Target, a DNA-binding protein from Alphaproteobacteria: MTRSEKAKQVRARLRAAGVQIKEVALELGVESSLVYGVLSGRLKGARGDSRRVAVRLGLVEERPLAERMSEALGRA

Starting binder, a nanobody: QVQLQESGGGLEQAGDSLRLSCAASGLTFGLNGMGWFRQAPGKEREFVAYINLRDGTTYYTNSVKGRFTISRDNAKNTVYLQMNSLKPEDTAVYYCARGRGILEFLQLTGELYWGQGTQVTVSS

Co-folded model of the target and the binder:
């Protein structure tokens, strides 16, 4: 499933439950504009809060901590 | 870590009312979302109702708005689903669920703890 298809699914699930973007933003401790940007694709969610939001919405997969730490250590 | 025990299911006629209960026990710290899903034969499990146990905010799927009400009794660690004006399409196994918050209930990310389910059957 593409990221665009996942974002449509997210919007549909929010709509079906009557959950507004501002309520998602409150849950995640971010501004509504960040959530809108991640859902629209204007923010790719590569780093920082936009990545955290993208992962929390299921748009981007969070790799296990051990795997990320193993890759970081192996770069040296 | 969390155990959920549903009760209150049964056979009802269209237009009747029924109240489901879900008692939670175990390690519930940080799991402020509770609510209900249902699964009819041959269909995927679907979201029904959600309550935030800290602030009381509720959400409902559109097909049950105005007919179903979710509530909590903090003293009993129990949530209720009051089901009024029952319709045959409400026939399903109803599952209590608990998790971190609304995003887990929309099944976008994370995990939910589930009860065993209780059958609700509504005849015309």
């Amino acid at each position: 499933m593409t990221r665009s298809e996942k974002a449509k699914q997210v919007r549909a699930r929010l709509r079906a439950a009557g959950v507004q973007i501002k309520e998602v933003a409150l849950e995640l401790g971010v501004e509504s504009s960040l959530v809108y940007g991640v859902l629209s694709g204007r923010l790719k969610g590569a780093r920082g809060d936009s990545r955290r939001v993208a992962v929390r919405l299921g748009l981007v997969e969070e790799r296990p901590l051990a795997e990320r730490m193993s890759e970081a250590l192996g770069r040296a | 870590q969390v155990q959920l025990q549903e009760s209150g299911g049964g056979l009802e006629q269209a237009g009747d009312s029924l109240r489901l209960s879900c008692a939670a026990s175990g390690l519930t710290f940080g799991l402020n979302g509770m609510g209900w899903f249902r699964q009819a034969p041959g269909k995927e499990r679907e979201f029904v109702a959600y309550i935030n146990l800290r602030d009381g905010t509720t959400y409902y799927t559109n097909s049950v708005k105005g007919r179903f009400t979710i509530s909590r009794d903090n003293a009993k660690n129990t949530v209720y689903l009051q089901m009024n004006s029952l319709k045959p399409e409400d026939t399903a196994v109803y599952y209590c669920a608990r998790g971190r918050g609304i995003l887990e209930f929309l099944q976008l990310t994370g995990e939910l703890y589930w009860g065993q389910g209780t059958q609700v059957t509504v005849s015309s």

The site is mostly helical, with hydrophobic Val10, Leu14, Ala17, Val19, Val24, Leu28 and Leu57 among charged Arg13, Glu23, Glu27 and Arg56. The binder meets it mainly through CDR3, helped by CDR2 Tyr59 and framework Phe47. Numbering runs sequentially along each chain, not by an antibody scheme. Nothing here has been made or assayed; structures and outcomes are all predictions.

With p.Thr109Ser in CDR3, the binder is predicted to bind more tightly. Threonine only rests against target Arg56, while serine keeps that contact and hydrogen-bonds to the backbone of target Val55 and Arg56. Losing the methyl group may let the hydroxyl reach these partners. This candidate becomes the current lead.

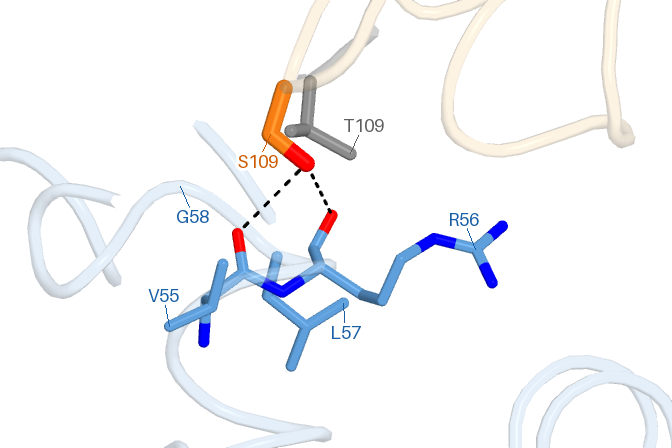
The p.Thr109Ser swap near target Val55, Arg56 and Leu57, with the old side chain gray, the new one orange and target residues blue. In every panel, a dashed line is a polar contact in that particular model; the text goes by what most predictions agree on, which may be fewer bonds.

The candidate with p.Tyr59Met and p.Leu106Glu is a much worse predicted binder than the current lead, with no reliable pose. In the lead, Tyr59 hydrogen-bonds to target Glu23, and CDR3 Leu106 lies against target Arg13 and Leu14. Methionine lacks the hydroxyl and glutamate brings charge toward a hydrophobic surface, so either could contribute.

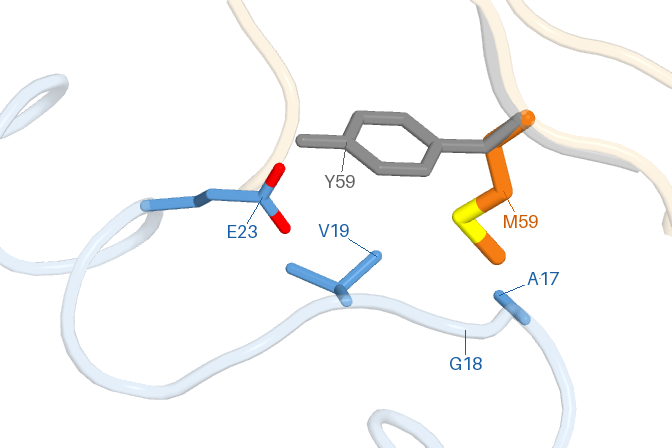
The p.Tyr59Met swap, overlaid on the earlier pose, beside target Ala17, Gly18, Val19 and Glu23.

Given p.Tyr50Lys in CDR2 and p.Arg100Lys, p.Gly101Gln and p.Leu103Phe in CDR3, predicted binding drops sharply, and the binder's placement becomes uncertain. The lead's Tyr50 and Gly101 contribute little contact, and Arg100 lies against target Arg56. Leu103 nestles among target Val24, Leu28, Arg56 and Leu57, where a ring may fit poorly, though no swap is isolated.

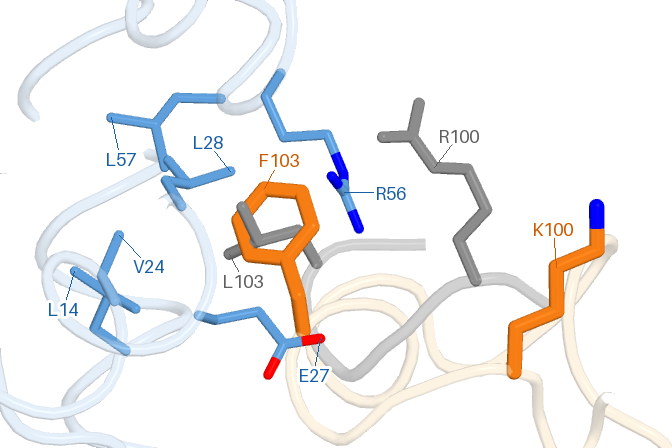
The p.Leu103Phe and p.Arg100Lys swaps with target Val24, Glu27, Leu28, Arg56 and Leu57.

With p.Gly101Leu, p.Leu106Phe, p.Leu108Phe and p.Ser109Arg, the binder is expected to bind far less tightly, and no dependable complex emerges. All four swaps enlarge CDR3. The lead's Leu108 already touches target Val10 and Leu57, and arginine replaces a hydrogen-bonding serine beside target Arg56. Crowding and charge repulsion are both plausible.

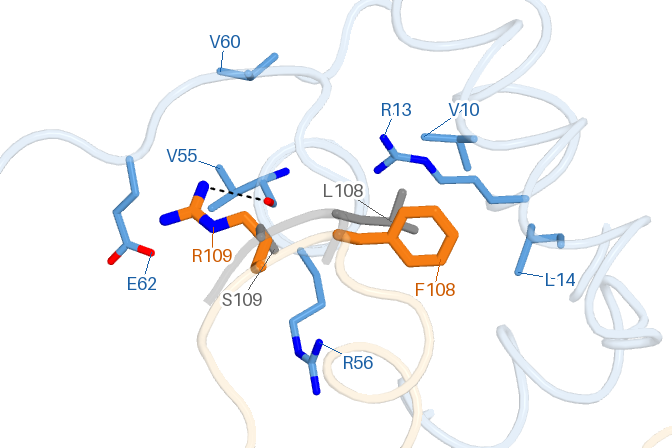
The p.Leu108Phe and p.Ser109Arg swaps near target Val10, Arg13, Val55 and Arg56.

Combining p.Tyr59Met, p.Gly101Ser, p.Leu106Ile and p.Ser109Gly gives a worse predicted binder than the current lead. Met59 loses the hydrogen bond to target Glu23, Ile106 loses the backbone bond to target Arg13, Gly109 makes no lasting contact, and Leu108 leaves target Leu57. New hydrogen bonds, from Ser101 to target Arg56 and from binder Tyr50 and Asn52 to target Glu27, apparently cannot compensate.

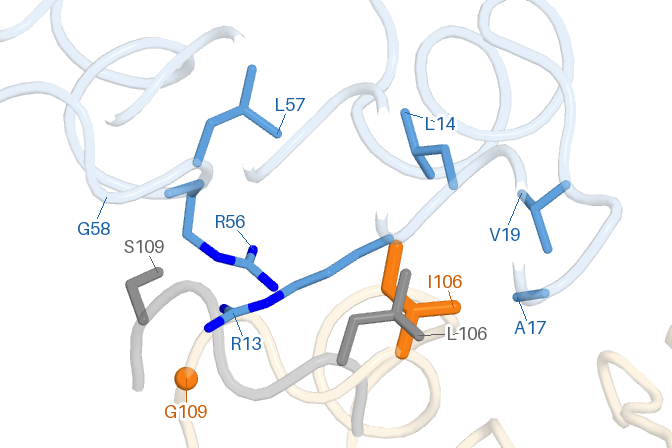
The p.Leu106Ile and p.Ser109Gly swaps with target Arg13, Leu14, Ala17 and Arg56.

Given p.Asp55Ser in CDR2, computed binding drops. Neither side chain stays in contact with the target. Binder Ser109 loses its bond to the target's Val55 backbone, but the contacts do not show how this swap would cause that.

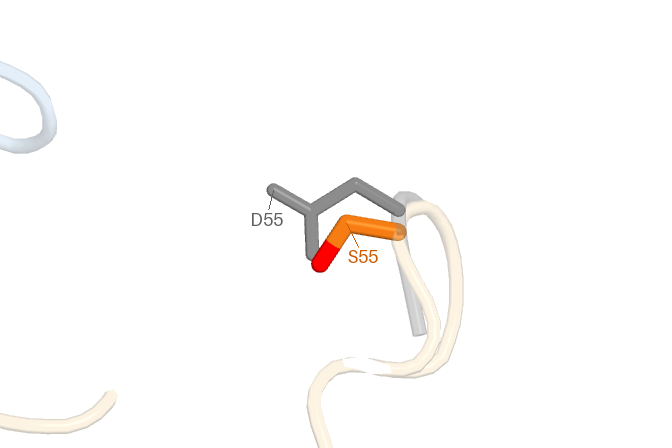
The p.Asp55Ser swap, with no target residue close enough to draw.

With p.Arg54Asn, also in CDR2, the binder is predicted to bind about as tightly. Neither residue engages the target, which may be why the lost charge matters little. The lead keeps arginine.

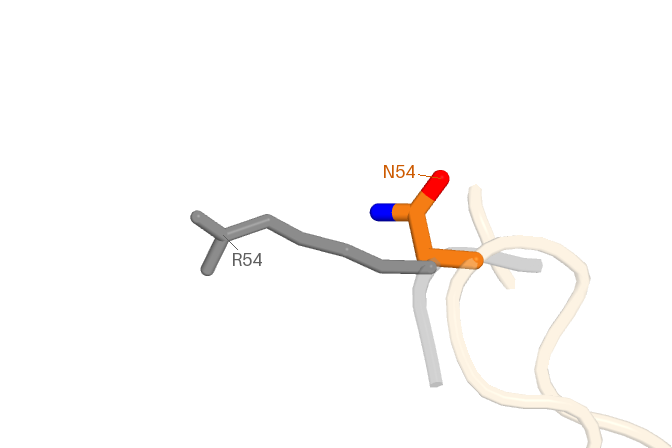
The p.Arg54Asn swap, with no target residue within drawing range.

The candidate with p.Gly30Ser in CDR1 and p.Gln107Val in CDR3 is a better predicted binder than the current lead. Position 30 stays off the interface. Gln107 makes a backbone hydrogen bond to target Arg13, whereas Val107 takes over target Val10 and Leu57 from binder Leu108, which shifts to target Arg56. Binder Leu106 gains target Ala17, and Ser109 loses its bond to target Val55. Hydrophobic repacking is a plausible cause, though the swaps are not separated. Both carry forward.

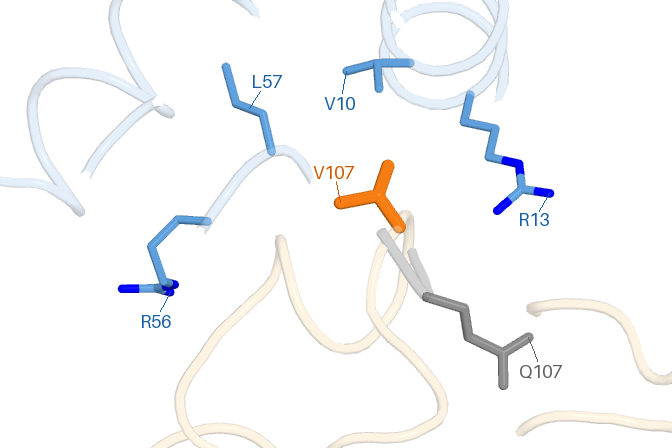
The p.Gln107Val swap among target Val10, Arg13, Arg56 and Leu57.

Given p.Arg54Asn on this new background, predicted binding stays roughly level. Again neither side chain holds a target contact, and the swap is left behind.

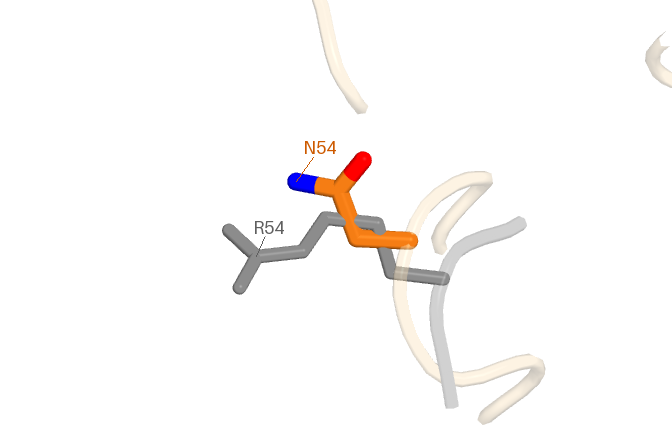
The p.Arg54Asn swap, with no target residue near enough to show.

With p.Gly110Ser in CDR3, the binder is expected to bind about as tightly. The added hydroxyl finds no steady target partner, and glycine has none to lose. The lead is unchanged.

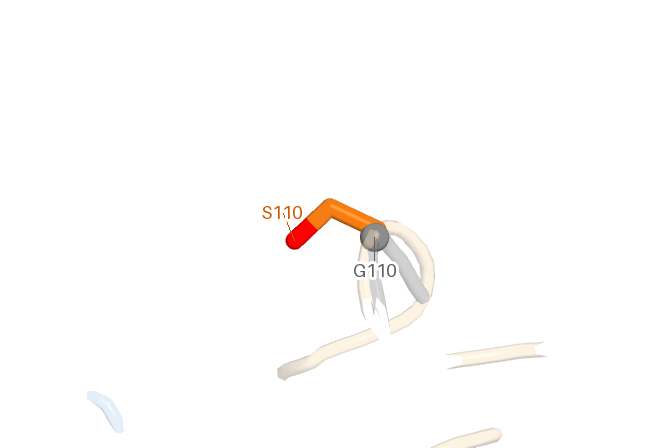
The p.Gly110Ser swap, with no target residue close enough to appear.

The candidate with p.Tyr59His and p.Leu106Pro is a far worse predicted binder than the current lead and has no trustworthy pose. The lead's Leu106 covers target Arg13, Leu14, Ala17 and Val19 and makes a backbone bond to Arg13. Proline offers less reach, lacks an amide hydrogen and constrains the loop. Histidine may also disturb the contact with target Glu23.

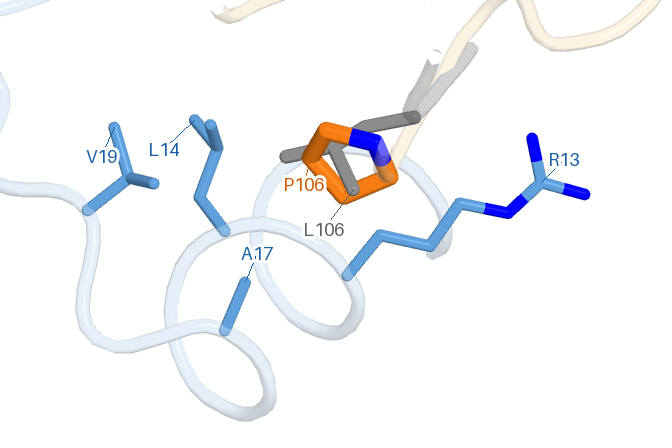
The p.Leu106Pro swap beside target Arg13, Leu14, Ala17 and Val19.

Given p.Val107Ile, modelled binding stays about level. Isoleucine touches target Val10 and Leu57 just as valine does, while binder Leu106 stops packing against target Arg13. The extra carbon seems tolerated without benefit, and valine stays.

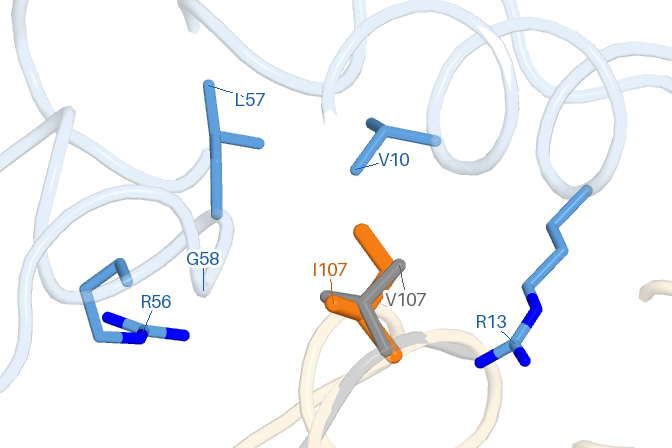
The p.Val107Ile swap near target Val10, Arg13 and Leu57.

With p.Asp55Ser, p.Tyr59Ala, p.Glu104Asp and p.Gly110Ser, the binder is predicted to bind more tightly. Ala59 gives up the bond to target Glu23 and only grazes target Ala17 and Val19. In CDR3, Asp104 loses glutamate's salt bridge to target Arg56, but also its unfavorable closeness to target Glu27. That target glutamate now hydrogen-bonds to binder Tyr50 and Asn52 and touches Ile102, while binder Val107 leaves target Leu57 and Leu106 stops packing against target Arg13.

Ser55 and Ser110 make no steady contact, and neither helped alone. The shorter side chains at 59 and 104 may let the binder settle around target Glu27, but no single swap can be credited. All four enter the current lead.

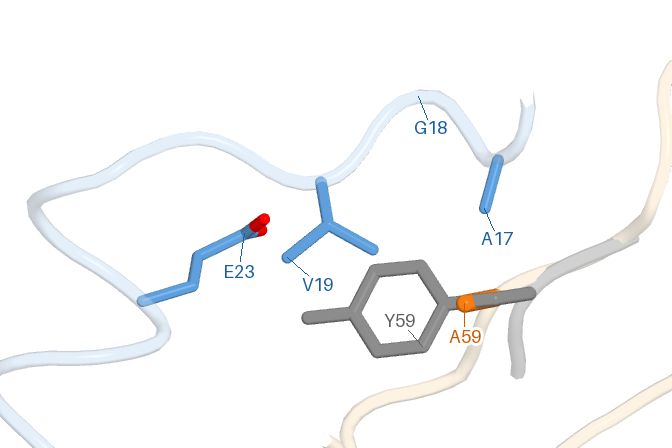
The p.Tyr59Ala swap beside target Ala17, Gly18, Val19 and Glu23.

The candidate with p.Ala59Val, p.Arg100Trp, p.Ile102Phe and p.Leu103Gln is a much worse predicted binder than the current lead, with no settled placement. The lead's Ile102 touches target Val19 and makes a backbone bond to target Glu27, and Leu103 sits on the hydrophobic patch beside them. A polar glutamine there, or added bulk at the other positions, could be responsible.

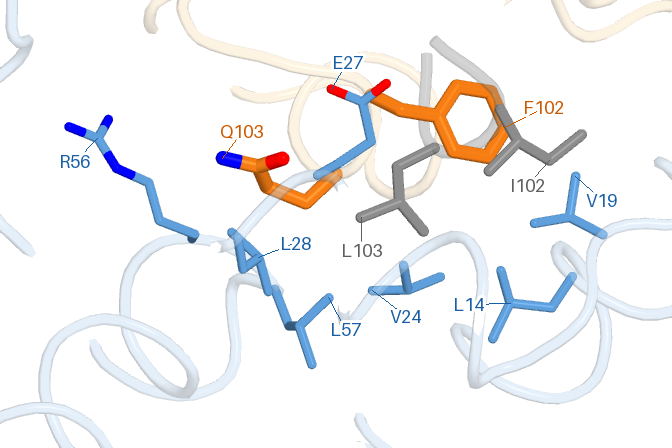
The p.Leu103Gln and p.Ile102Phe swaps with target Val19, Val24, Glu27, Leu28 and Leu57.

Given p.Ala59Tyr, p.Asp104Ser, p.Val107Leu and p.Leu108Gln, predicted binding drops steeply. Tyr59 regains target Glu23, but binder Tyr50 and Asn52 lose target Glu27, suggesting that the two arrangements compete. Ser104 makes only glancing contact, and Leu107 trades target Val10 for Leu57. Binder Gln108 and Arg100 both come away from target Arg56, which may add to the loss.

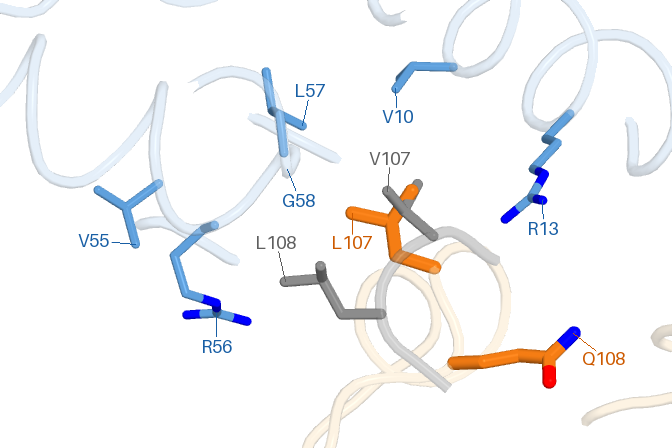
The p.Val107Leu and p.Leu108Gln swaps near target Val10, Arg56 and Leu57.

With p.Leu103Phe and p.Val107Gln, the binder is expected to bind far less tightly. Phe103 reaches target Leu14 but loses Leu28, and Gln107 exchanges packing on target Val10 for a bond to the target's Leu57 backbone. Binder Leu106 loses its bond to target Arg13 and its contact with Ala17, and Leu108 leaves target Arg56. The pair appears to unsettle CDR3 as a whole.

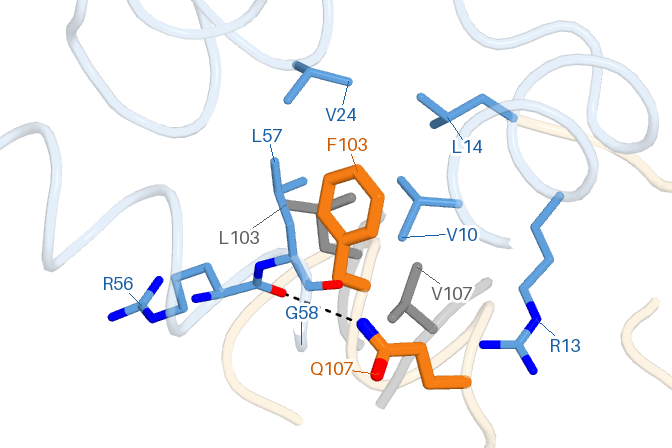
The p.Leu103Phe and p.Val107Gln swaps with target Val10, Leu14, Val24, Arg56 and Leu57.

The best design overall carries p.Gly30Ser, p.Asp55Ser, p.Tyr59Ala, p.Glu104Asp, p.Gln107Val, p.Thr109Ser and p.Gly110Ser. It is predicted to bind far better than the starting binder, with a confidently modelled interface.

Final binder: QVQLQESGGGLEQAGDSLRLSCAASGLTFSLNGMGWFRQAPGKEREFVAYINLRSGTTAYTNSVKGRFTISRDNAKNTVYLQMNSLKPEDTAVYYCARGRGILDFLVLSSELYWGQGTQVTVSS

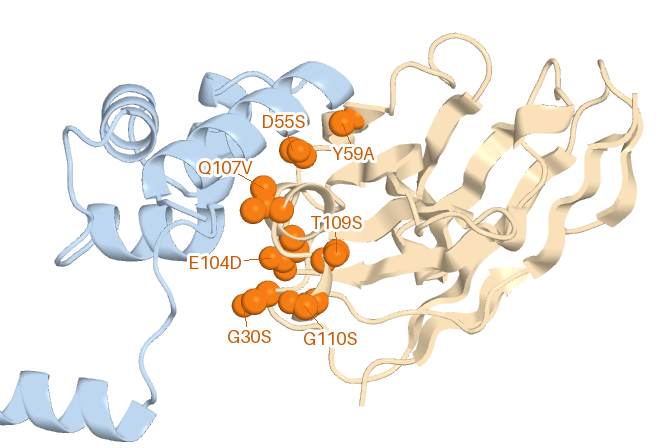
The whole final complex, with the target pale blue, the binder pale orange and side chains that differ from the start as orange spheres.

For this target, the predictions favor a run of aliphatic side chains in CDR3: Ile102 on target Val19, Leu103 among target Val24, Leu28 and Leu57, Leu106 on target Leu14 and Ala17, valine or isoleucine at 107 on target Val10, and Leu108 against target Arg56, which binder Arg100 also touches. Hydrogen bonds complete the interface, from binder Tyr50, Asn52 and the Ile102 backbone to target Glu27, and from the Leu106 backbone to target Arg13.

The predictions also favor serine over threonine at binder position 109, although its contacts do not persist in the final model, and short side chains at 59 and 104, which are supported only in combination. Aromatic or polar replacements for binder Leu103 and Leu108, and replacements for Leu106, look best avoided. Every candidate containing one has weaker predicted binding, though always alongside other swaps.